# Side-chain swaps in a minibinder against Pseudomonas aspartate carbamoyltransferase

Target, aspartate carbamoyltransferase from Pseudomonas: MPFSLAATTHVFTKTAEGGIQQVVAKQPADAAQVQWVRQHLQDIRERFLKGDFSGPAHIHGQDMPGLADLKAAKPGQMAITYKDIEGGAELAFKTSDPALVAALHQWFDAQLSDHGKDAMEGDAHHSEMMNK

Starting minibinder: MPNPAAMSKAELRRRRRELRRMIREHKRERERYEAELKALRRENKRKKRNGEDTQAVRQALVEAYWQSWFHEWMYNRSRRALAEVNRLLRR

A model of the two together, with the target as the first chain:
Amino acid sequence: MPFSLAATTHVFTKTAEGGIQQVVAKQPADAAQVQWVRQHLQDIRERFLKGDFSGPAHIHGQDMPGLADLKAAKPGQMAITYKDIEGGAELAFKTSDPALVAALHQWFDAQLSDHGKDAMEGDAHHSEMMNK
Amino acid sequence: MPNPAAMSKAELRRRRRELRRMIREHKRERERYEAELKALRRENKRKKRNGEDTQAVRQALVEAYWQSWFHEWMYNRSRRALAEVNRLLRR
């Protein structure tokens, strides 16, 4: 396997209209880790935009709180943008549907719980600092 | 990887055999990690019911998912490459 999840740091920032997920390699000079992180987040974006939430279901099971609301999202209800950041990648999620915001936050809570010390909760200022 | 359009038919047939093997192997590995995910979810539920610490199992879930994702991604890439090789062999 060319990359390891334990070699990455995950930052999940809840926002009023959605959230921001940032994943960076703990050793940014490890080009292979950075490239696989970027490929993985691009794939997450593509799947979610097609209504494919099999990833969250695989990790958390079909009974994850909020999964049904995420799966019910129609095309265009959630905007997801991708960008490279230093040492990794970022997804920014935005929606005007409060039920989708709540479902996304439940997914972020599950991610924070699952990753343990390799994940942290961010805020808007932390997220902006990582982008600069 | 060499440009497949520049390969001889013999080289294309060797590449086709290699791609078919890779597709089978990645499919098998993805299915193995899918089964592991199911088992880990059951163990996670059991530990939660019993008040046991679940951190190690939850970390294993995330790792197994990334492996499943990797093998699915490689499976799909190999399938696309095989389709191109097959197209070139029909020329």
């Amino acid at each position: 396997m060319p990359f390891s999840l334990a070699a990455t740091t995950h930052v999940f920032t809840k926002t009023a209209e959605g959230g921001i997920q940032q994943v960076v390699a703990k050793q940014p000079a490890d080009a292979a880790q950075v490239q696989w992180v970027r490929q993985h987040l691009q794939d997450i974006r593509e799947r979610f935009l097609k209504g494919d939430f099999s990833g969250p279901a695989h990790i958390h099971g079909q009974d994850m709180p909020g999964l049904a609301d995420l799966k019910a999202a129609k095309p265009g209800q959630m905007a997801i943008t991708y960008k490279d950041i230093e040492g990794g990648a970022e997804l920014a999620f935005k929606t005007s549907d409060p039920a989708l915001v709540a479902a996304l936050h439940q997914w972020f809570d599950a991610q924070l719980s699952d990753h343990g010390k390799d994940a942290m909760e961010g805020d808007a200022h932390h997220s902006e600092m990582m982008n600069k | 990887m060499p440009n497949p359009a520049a390969m001889s038919k013999a080289e294309l047939r060797r590449r086709r055999r290699e791609l078919r093997r890779m597709i089978r192997e990645h499919k098998r590995e993805r299915e193995r990690y899918e089964a592991e995910l199911k088992a880990l979810r059951r163990e996670n539920k059991r530990k939660k019911r019993n008040g046991e610490d679940t951190q190690a199992v939850r970390q294993a879930l995330v790792e197994a998912y990334w492996q499943s994702w990797f093998h699915e991604w490689m499976y799909n890439r190999s399938r696309r490459a095989l389709a191109e090789v097959n197209r070139l062999l029909r020329r």

All structures and binding outcomes described here are computed predictions, and none comes from an experiment.

## V62→A, Q67→E and F70→V

In the starting design, the first parent, V62 touches target L5, Q67 target M1, and F70 target P2, F3 and W36. The mutant is predicted to weaken binding greatly and is dropped. It cannot be placed reliably on the target, perhaps because it sheds nonpolar surface.

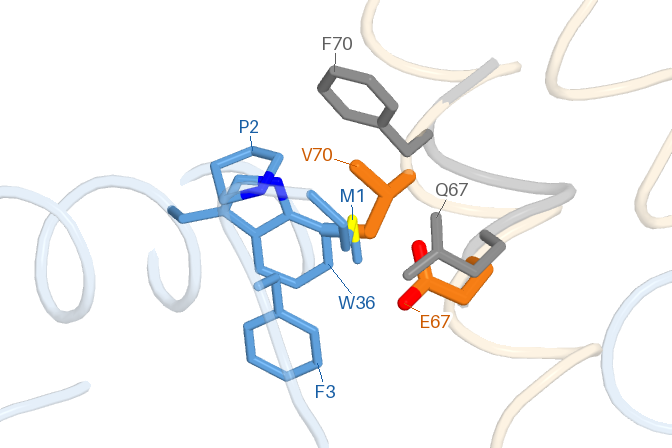
F70→V and Q67→E, with old side chains gray, new ones orange, and target M1, P2, F3 and W36 blue. Only one of the repeated predictions is pictured each time, with dashes for its possible hydrogen bonds; the discussion ignores those that don't recur across predictions.

## E34→Q, W66→N and Q67→L

Binder E34 grazes target H58, W66 lies against target F3, L5, H10 and H40, and Q67 meets target M1. These swaps are expected to reduce affinity sharply, so the parent stays. No dependable complex emerges. Losing the large indole ring is a plausible cause, though it is not isolated.

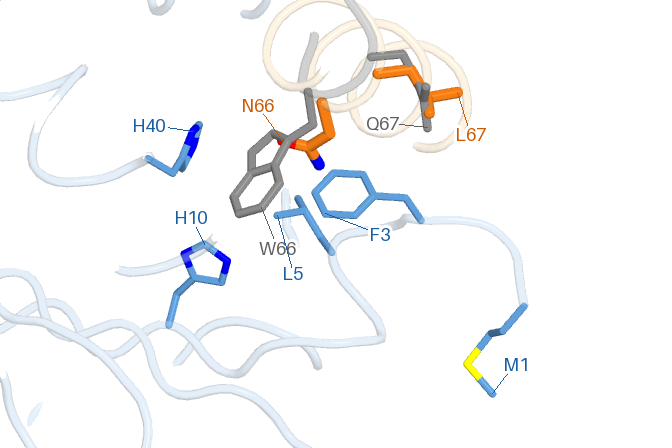
W66→N and Q67→L near target M1, F3, L5, H10 and H40.

## K45→R, Q55→R and R58→M

Binder K45 has no stable contact, Q55 skims target residues S113 to G116, and R58 hydrogen-bonds to target S113 while touching D114. The combination is predicted to be harmless but is not kept. Neither new arginine engages steadily. M58 rests against target I59 and D114, which may offset the lost hydrogen bonds.

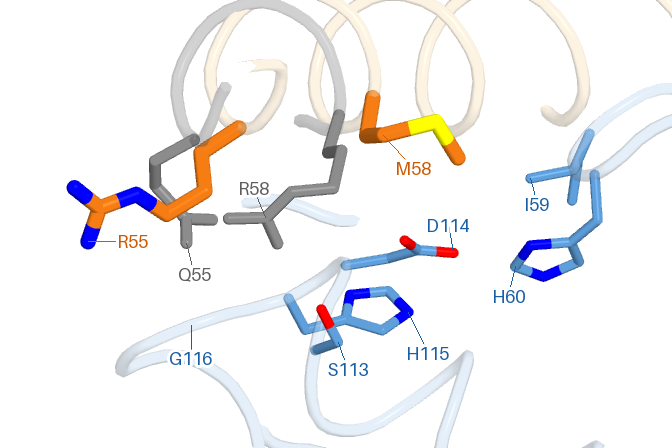
R58→M and Q55→R near target I59, S113 and D114.

## R58→N, Q67→A and E72→P

In the parent, R58 bonds to target S113, Q67 touches target M1, and E72 forms a salt bridge with target R47. Binding is predicted to weaken, and the swaps are discarded. The mutant's placement is uncertain, but proline removes a charge and probably disturbs the binder's second helix.

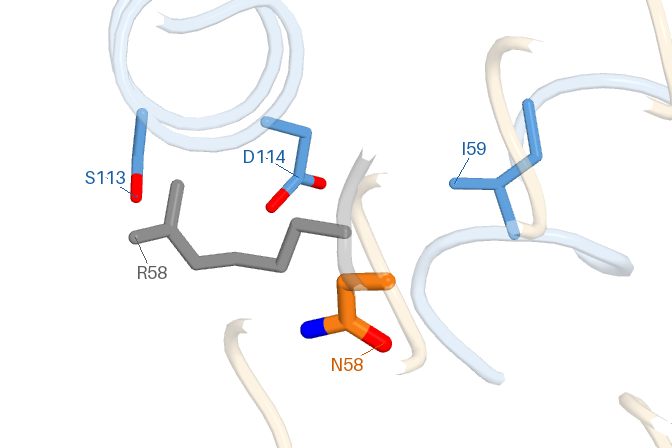
R58→N beside target I59, S113 and D114.

## Q67→V and M74→Y

Binder Q67 and M74 contact target M1 and W36, respectively. This pair is predicted to be harmful, leaving the parent in place. Without a trustworthy bound structure, contacts cannot explain why.

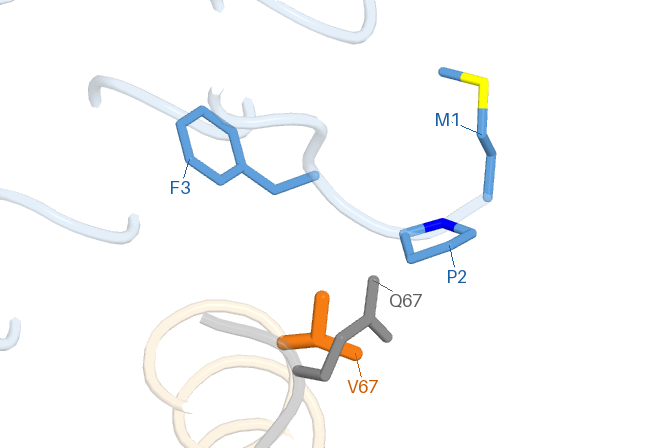
Q67→V beside target M1, P2 and F3.

## K45→R and W73→M

Binder K45 lacks a steady partner, whereas W73 leans on target W36 and Q39. Expected affinity is essentially unchanged, and the parent is retained. M73 only brushes target Q39, while binder R41 gains packing with target H58 and Q55 bonds to the backbone of target S113. These gains may compensate for the missing ring.

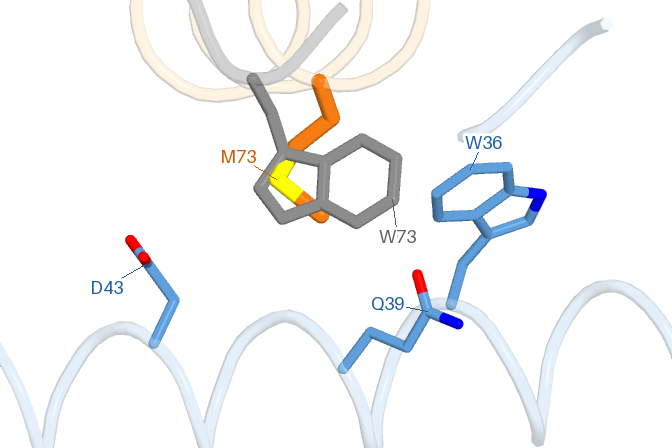
W73→M near target W36, Q39 and D43.

## R41→L, Q55→L and W73→M

Binder R41 hydrogen-bonds to the backbone of target H58, Q55 skims the target near S113, and W73 meets target W36 and Q39. The mutant is expected to reduce affinity and is set aside. Its binding mode is unresolved. Since W73→M is tolerated alongside K45→R, suspicion falls on the leucines, whose side chains cannot hydrogen-bond.

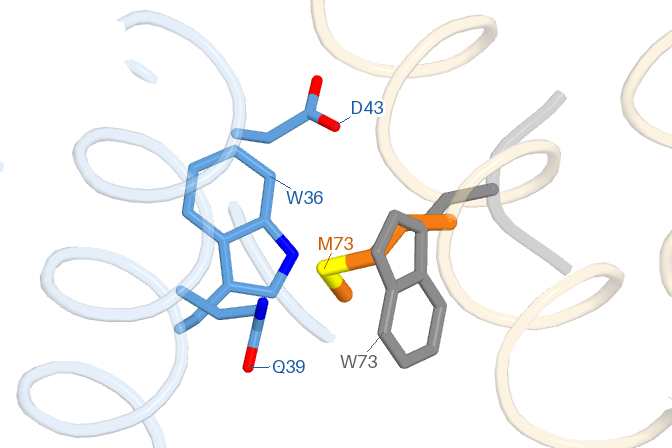
W73→M with target W36, Q39 and D43.

## R41→Q and Q59→H

R41, on the binder's first helix, bonds to the backbone of target H58, and Q59, on the second, lightly contacts target D114 and H115. Together the swaps are predicted to strengthen binding, and this mutant becomes the parent.

Q41 preserves the backbone bond. H59 settles against target L5 and H115 and hydrogen-bonds to target D118. Elsewhere, binder Q55 gains a bond to the backbone of target S113, and W69 leaves target W36. Histidine's ability to both pack and donate a hydrogen bond may suit this site, although neither swap is tested alone.

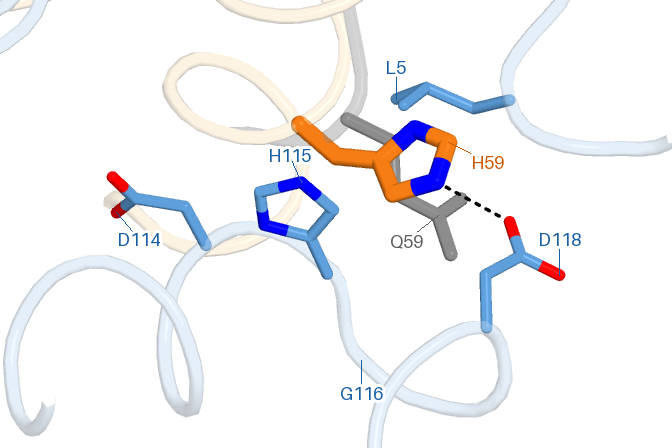
Q59→H among target L5, H115 and D118.

## K48→R, L61→A and F70→L

Binder K48 grazes target H60, L61 touches target I59, and F70 covers target P2, F3 and W36. A large loss of affinity is predicted, so none of the swaps is kept. R48 and A61 make no lasting contact, and L70 retains target F3 and W36 but not P2. Thinner hydrophobic packing is a likely contributor.

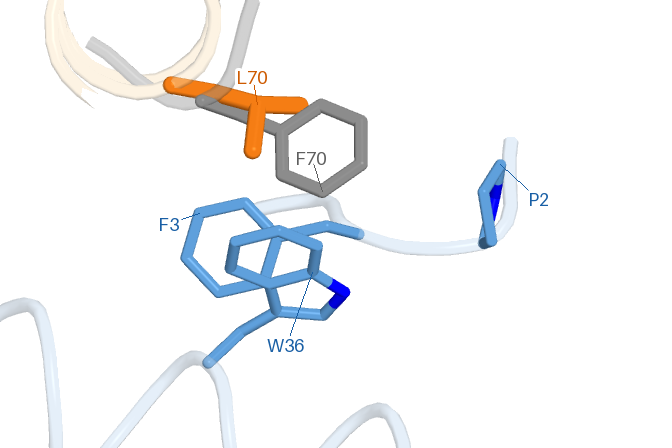
F70→L against target P2, F3 and W36.

## F70→H and W73→F

The parent's F70 contacts target P2, F3 and W36, and its W73 contacts target Q39. Replacing both is predicted to be very harmful, and the parent stands. H70 keeps target P2 and W36, and F73 keeps target Q39. Target F3, however, loses both position 70 and binder W69, which may explain the decline.

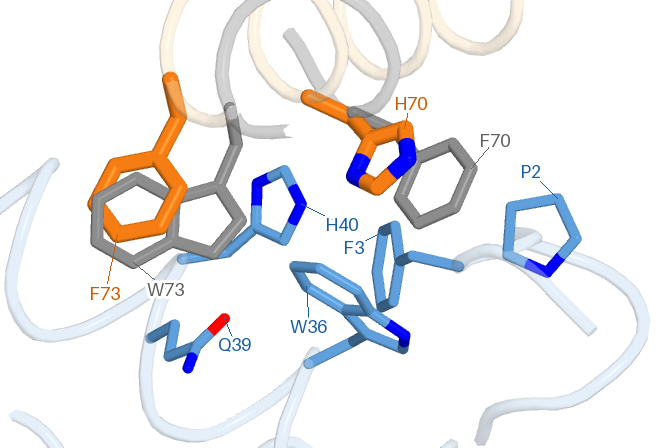
F70→H and W73→F near target P2, F3, W36 and Q39.

## R58→H, Q67→V and W69→H

Binder R58 forms a salt bridge with target D114, and Q67 bonds to the backbone of target F3. Binder W69 lies against target F3, Q39 and H40 and bonds to D43. The swaps are predicted to weaken binding severely and are rejected. No reliable arrangement is found, possibly because several polar anchors change at once.

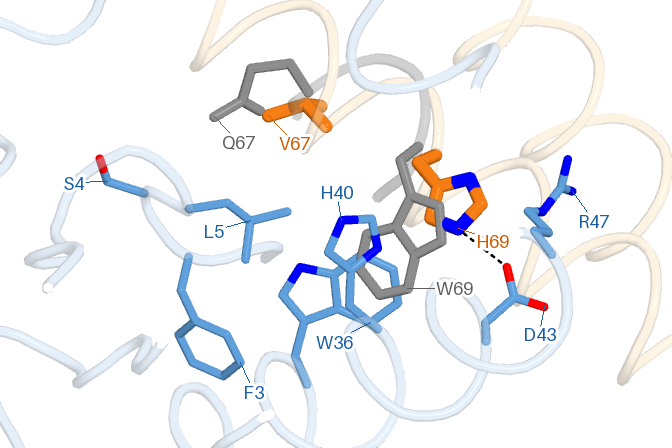
W69→H and Q67→V near target F3, H40 and D43.

## E63→D and W69→Q

Binder E63 touches target S4 and L5, bonding to the latter's backbone, while W69 spans target F3, Q39, H40 and D43. Affinity is expected to fall, and the parent is unchanged. D63 keeps its hold on target L5, but Q69 touches only target W36, and binder W66 trades target F3 for W36. The new contacts apparently do not repay those lost.

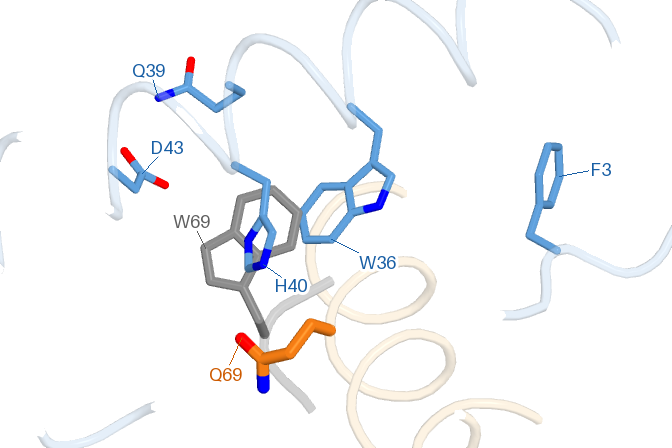
W69→Q among target F3, W36, Q39, H40 and D43.

## W69→Q and F70→H

Both binder rings touch target F3, with W69 also bonding to target D43 and F70 reaching target P2 and W36. The mutant is predicted to be harmful and is not carried forward. Q69 meets target W36 and H40, and H70 meets target F3 and W36. Losing the D43 bond, and binder Q67's bond to the target backbone, may outweigh new contacts made by binder W66.

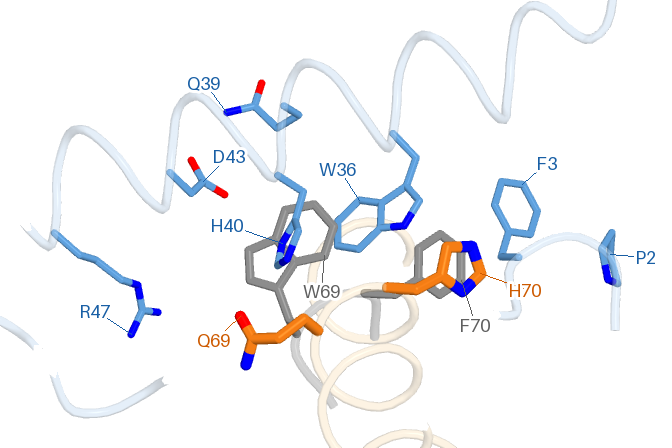
W69→Q and F70→H near target F3, W36, H40 and D43.

## E63→D, Y65→D and W69→Q

Binder E63 bonds to target L5, Y65 rests on target G55, H58 and I59, and W69 contacts target F3, Q39, H40 and D43. This set is expected to enhance affinity, and all three swaps pass into the new parent.

D63 keeps the backbone bond, D65 touches only target I59, and Q69 meets target W36. Binder W66 gains target S4, T8 and W36. The other two swaps are unfavorable without Y65→D, so it makes the difference in this setting. Removing the bulky tyrosine may let the helix seat W66 more fully.

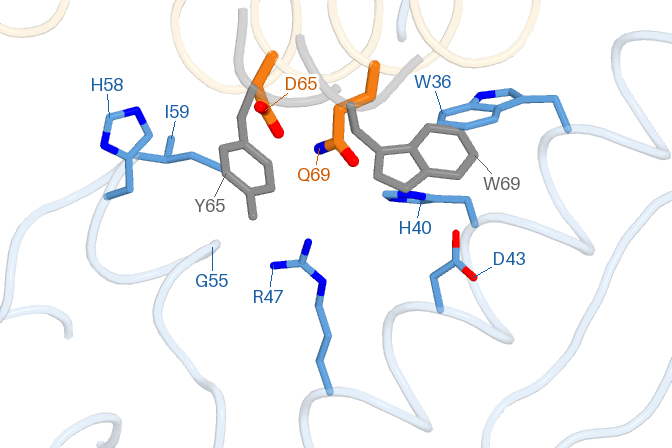
W69→Q and Y65→D near target W36, G55, H58 and I59.

## Q41→R and Q69→W

Binder Q41 bonds to the backbone of target H58, and Q69 touches target W36. Restoring the starting residues is predicted to weaken binding, so both glutamines stay. R41 still engages target H58 and W69 recovers its former partners, but binder W66 loses target T8, W36 and V37. With D65 present, a bulky residue at 69 may compromise the fit of W66.

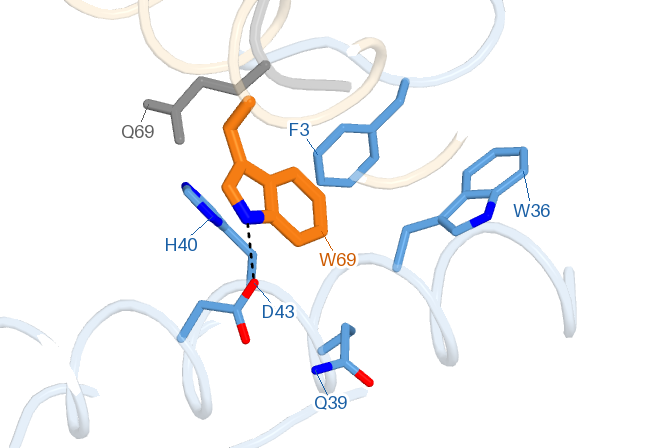
Q69→W among target F3, W36, Q39, H40 and D43.

## Q41→T, Q55→F and D63→Y

Binder Q41, Q55 and D63 hydrogen-bond to the target backbone at H58, S113 and L5, respectively. The mutant is expected to reduce affinity greatly and is dropped. All these bonds vanish, the binder shifts, and its V62 and W66 leave target L5. The polar side chains probably help hold the helices in register.

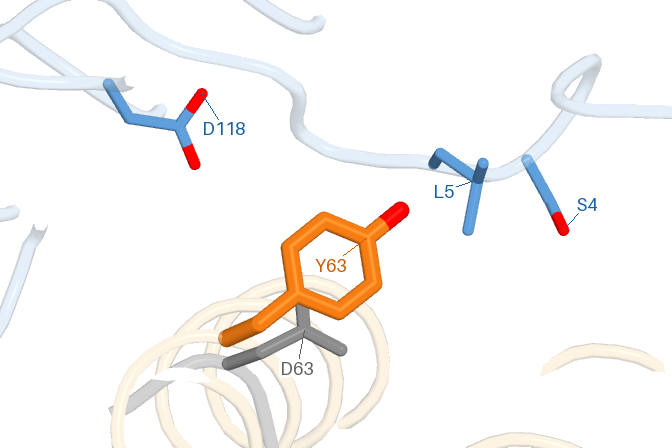
D63→Y beside target S4, L5 and D118.

## L37→F and F70→H

Binder L37 has no persistent contact in this parent, and F70 lies against target F3 and W36. The pair is predicted to be helpful and is kept. F37 just reaches target H58, and H70 retains both partners. Binder H26, N44 and R58 gain contacts, the first with target F3 and the others with target I59, while D65 loses target I59.

A small resettling of the helices may be responsible. F70→H also appears in unfavorable mutants, and neither swap can be credited alone.

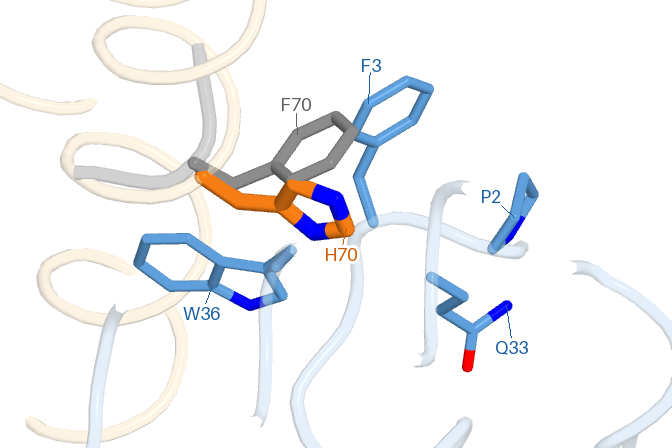
F70→H near target P2, F3, Q33 and W36.

## L37→F, R41→Q, Q59→H, E63→D, Y65→D, W69→Q and F70→H together

The best design overall carries these swaps. Its interface is modelled with confidence, and it is predicted to bind far more strongly than the starting minibinder.

Final sequence: MPNPAAMSKAELRRRRRELRRMIREHKRERERYEAEFKALQRENKRKKRNGEDTQAVRHALVDADWQSQHHEWMYNRSRRALAEVNRLLRR

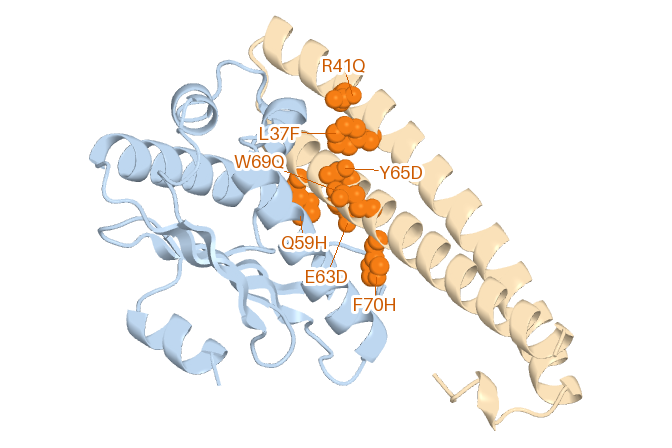
The final complex, with the target pale blue, the binder pale orange and side chains that differ from the start as orange spheres.

The predictions favor an interface built around binder W66, whose ring contacts target S4, L5, T8, H10, W36 and H40. Nonpolar L61 and V62 support it against target I59 and L5. A ring at binder position 70 suits target F3 and W36, with histidine favorable only in some combinations.

Around this core, the favored binder residues make polar contacts: Q41, Q55 and D63 with the target backbone, R58 with target S113 and D114, and H59 with target D118. Glutamine at binder position 69 is favored only in designs that also carry the small D65.

The predictions argue against combinations that shrink binder W66, trim positions 61 or 62 to alanine while removing the ring at 70, replace backbone-bonding residues with hydrophobic ones, or put proline in the second helix. Because every mutant combines swaps, these preferences for individual positions remain inferences.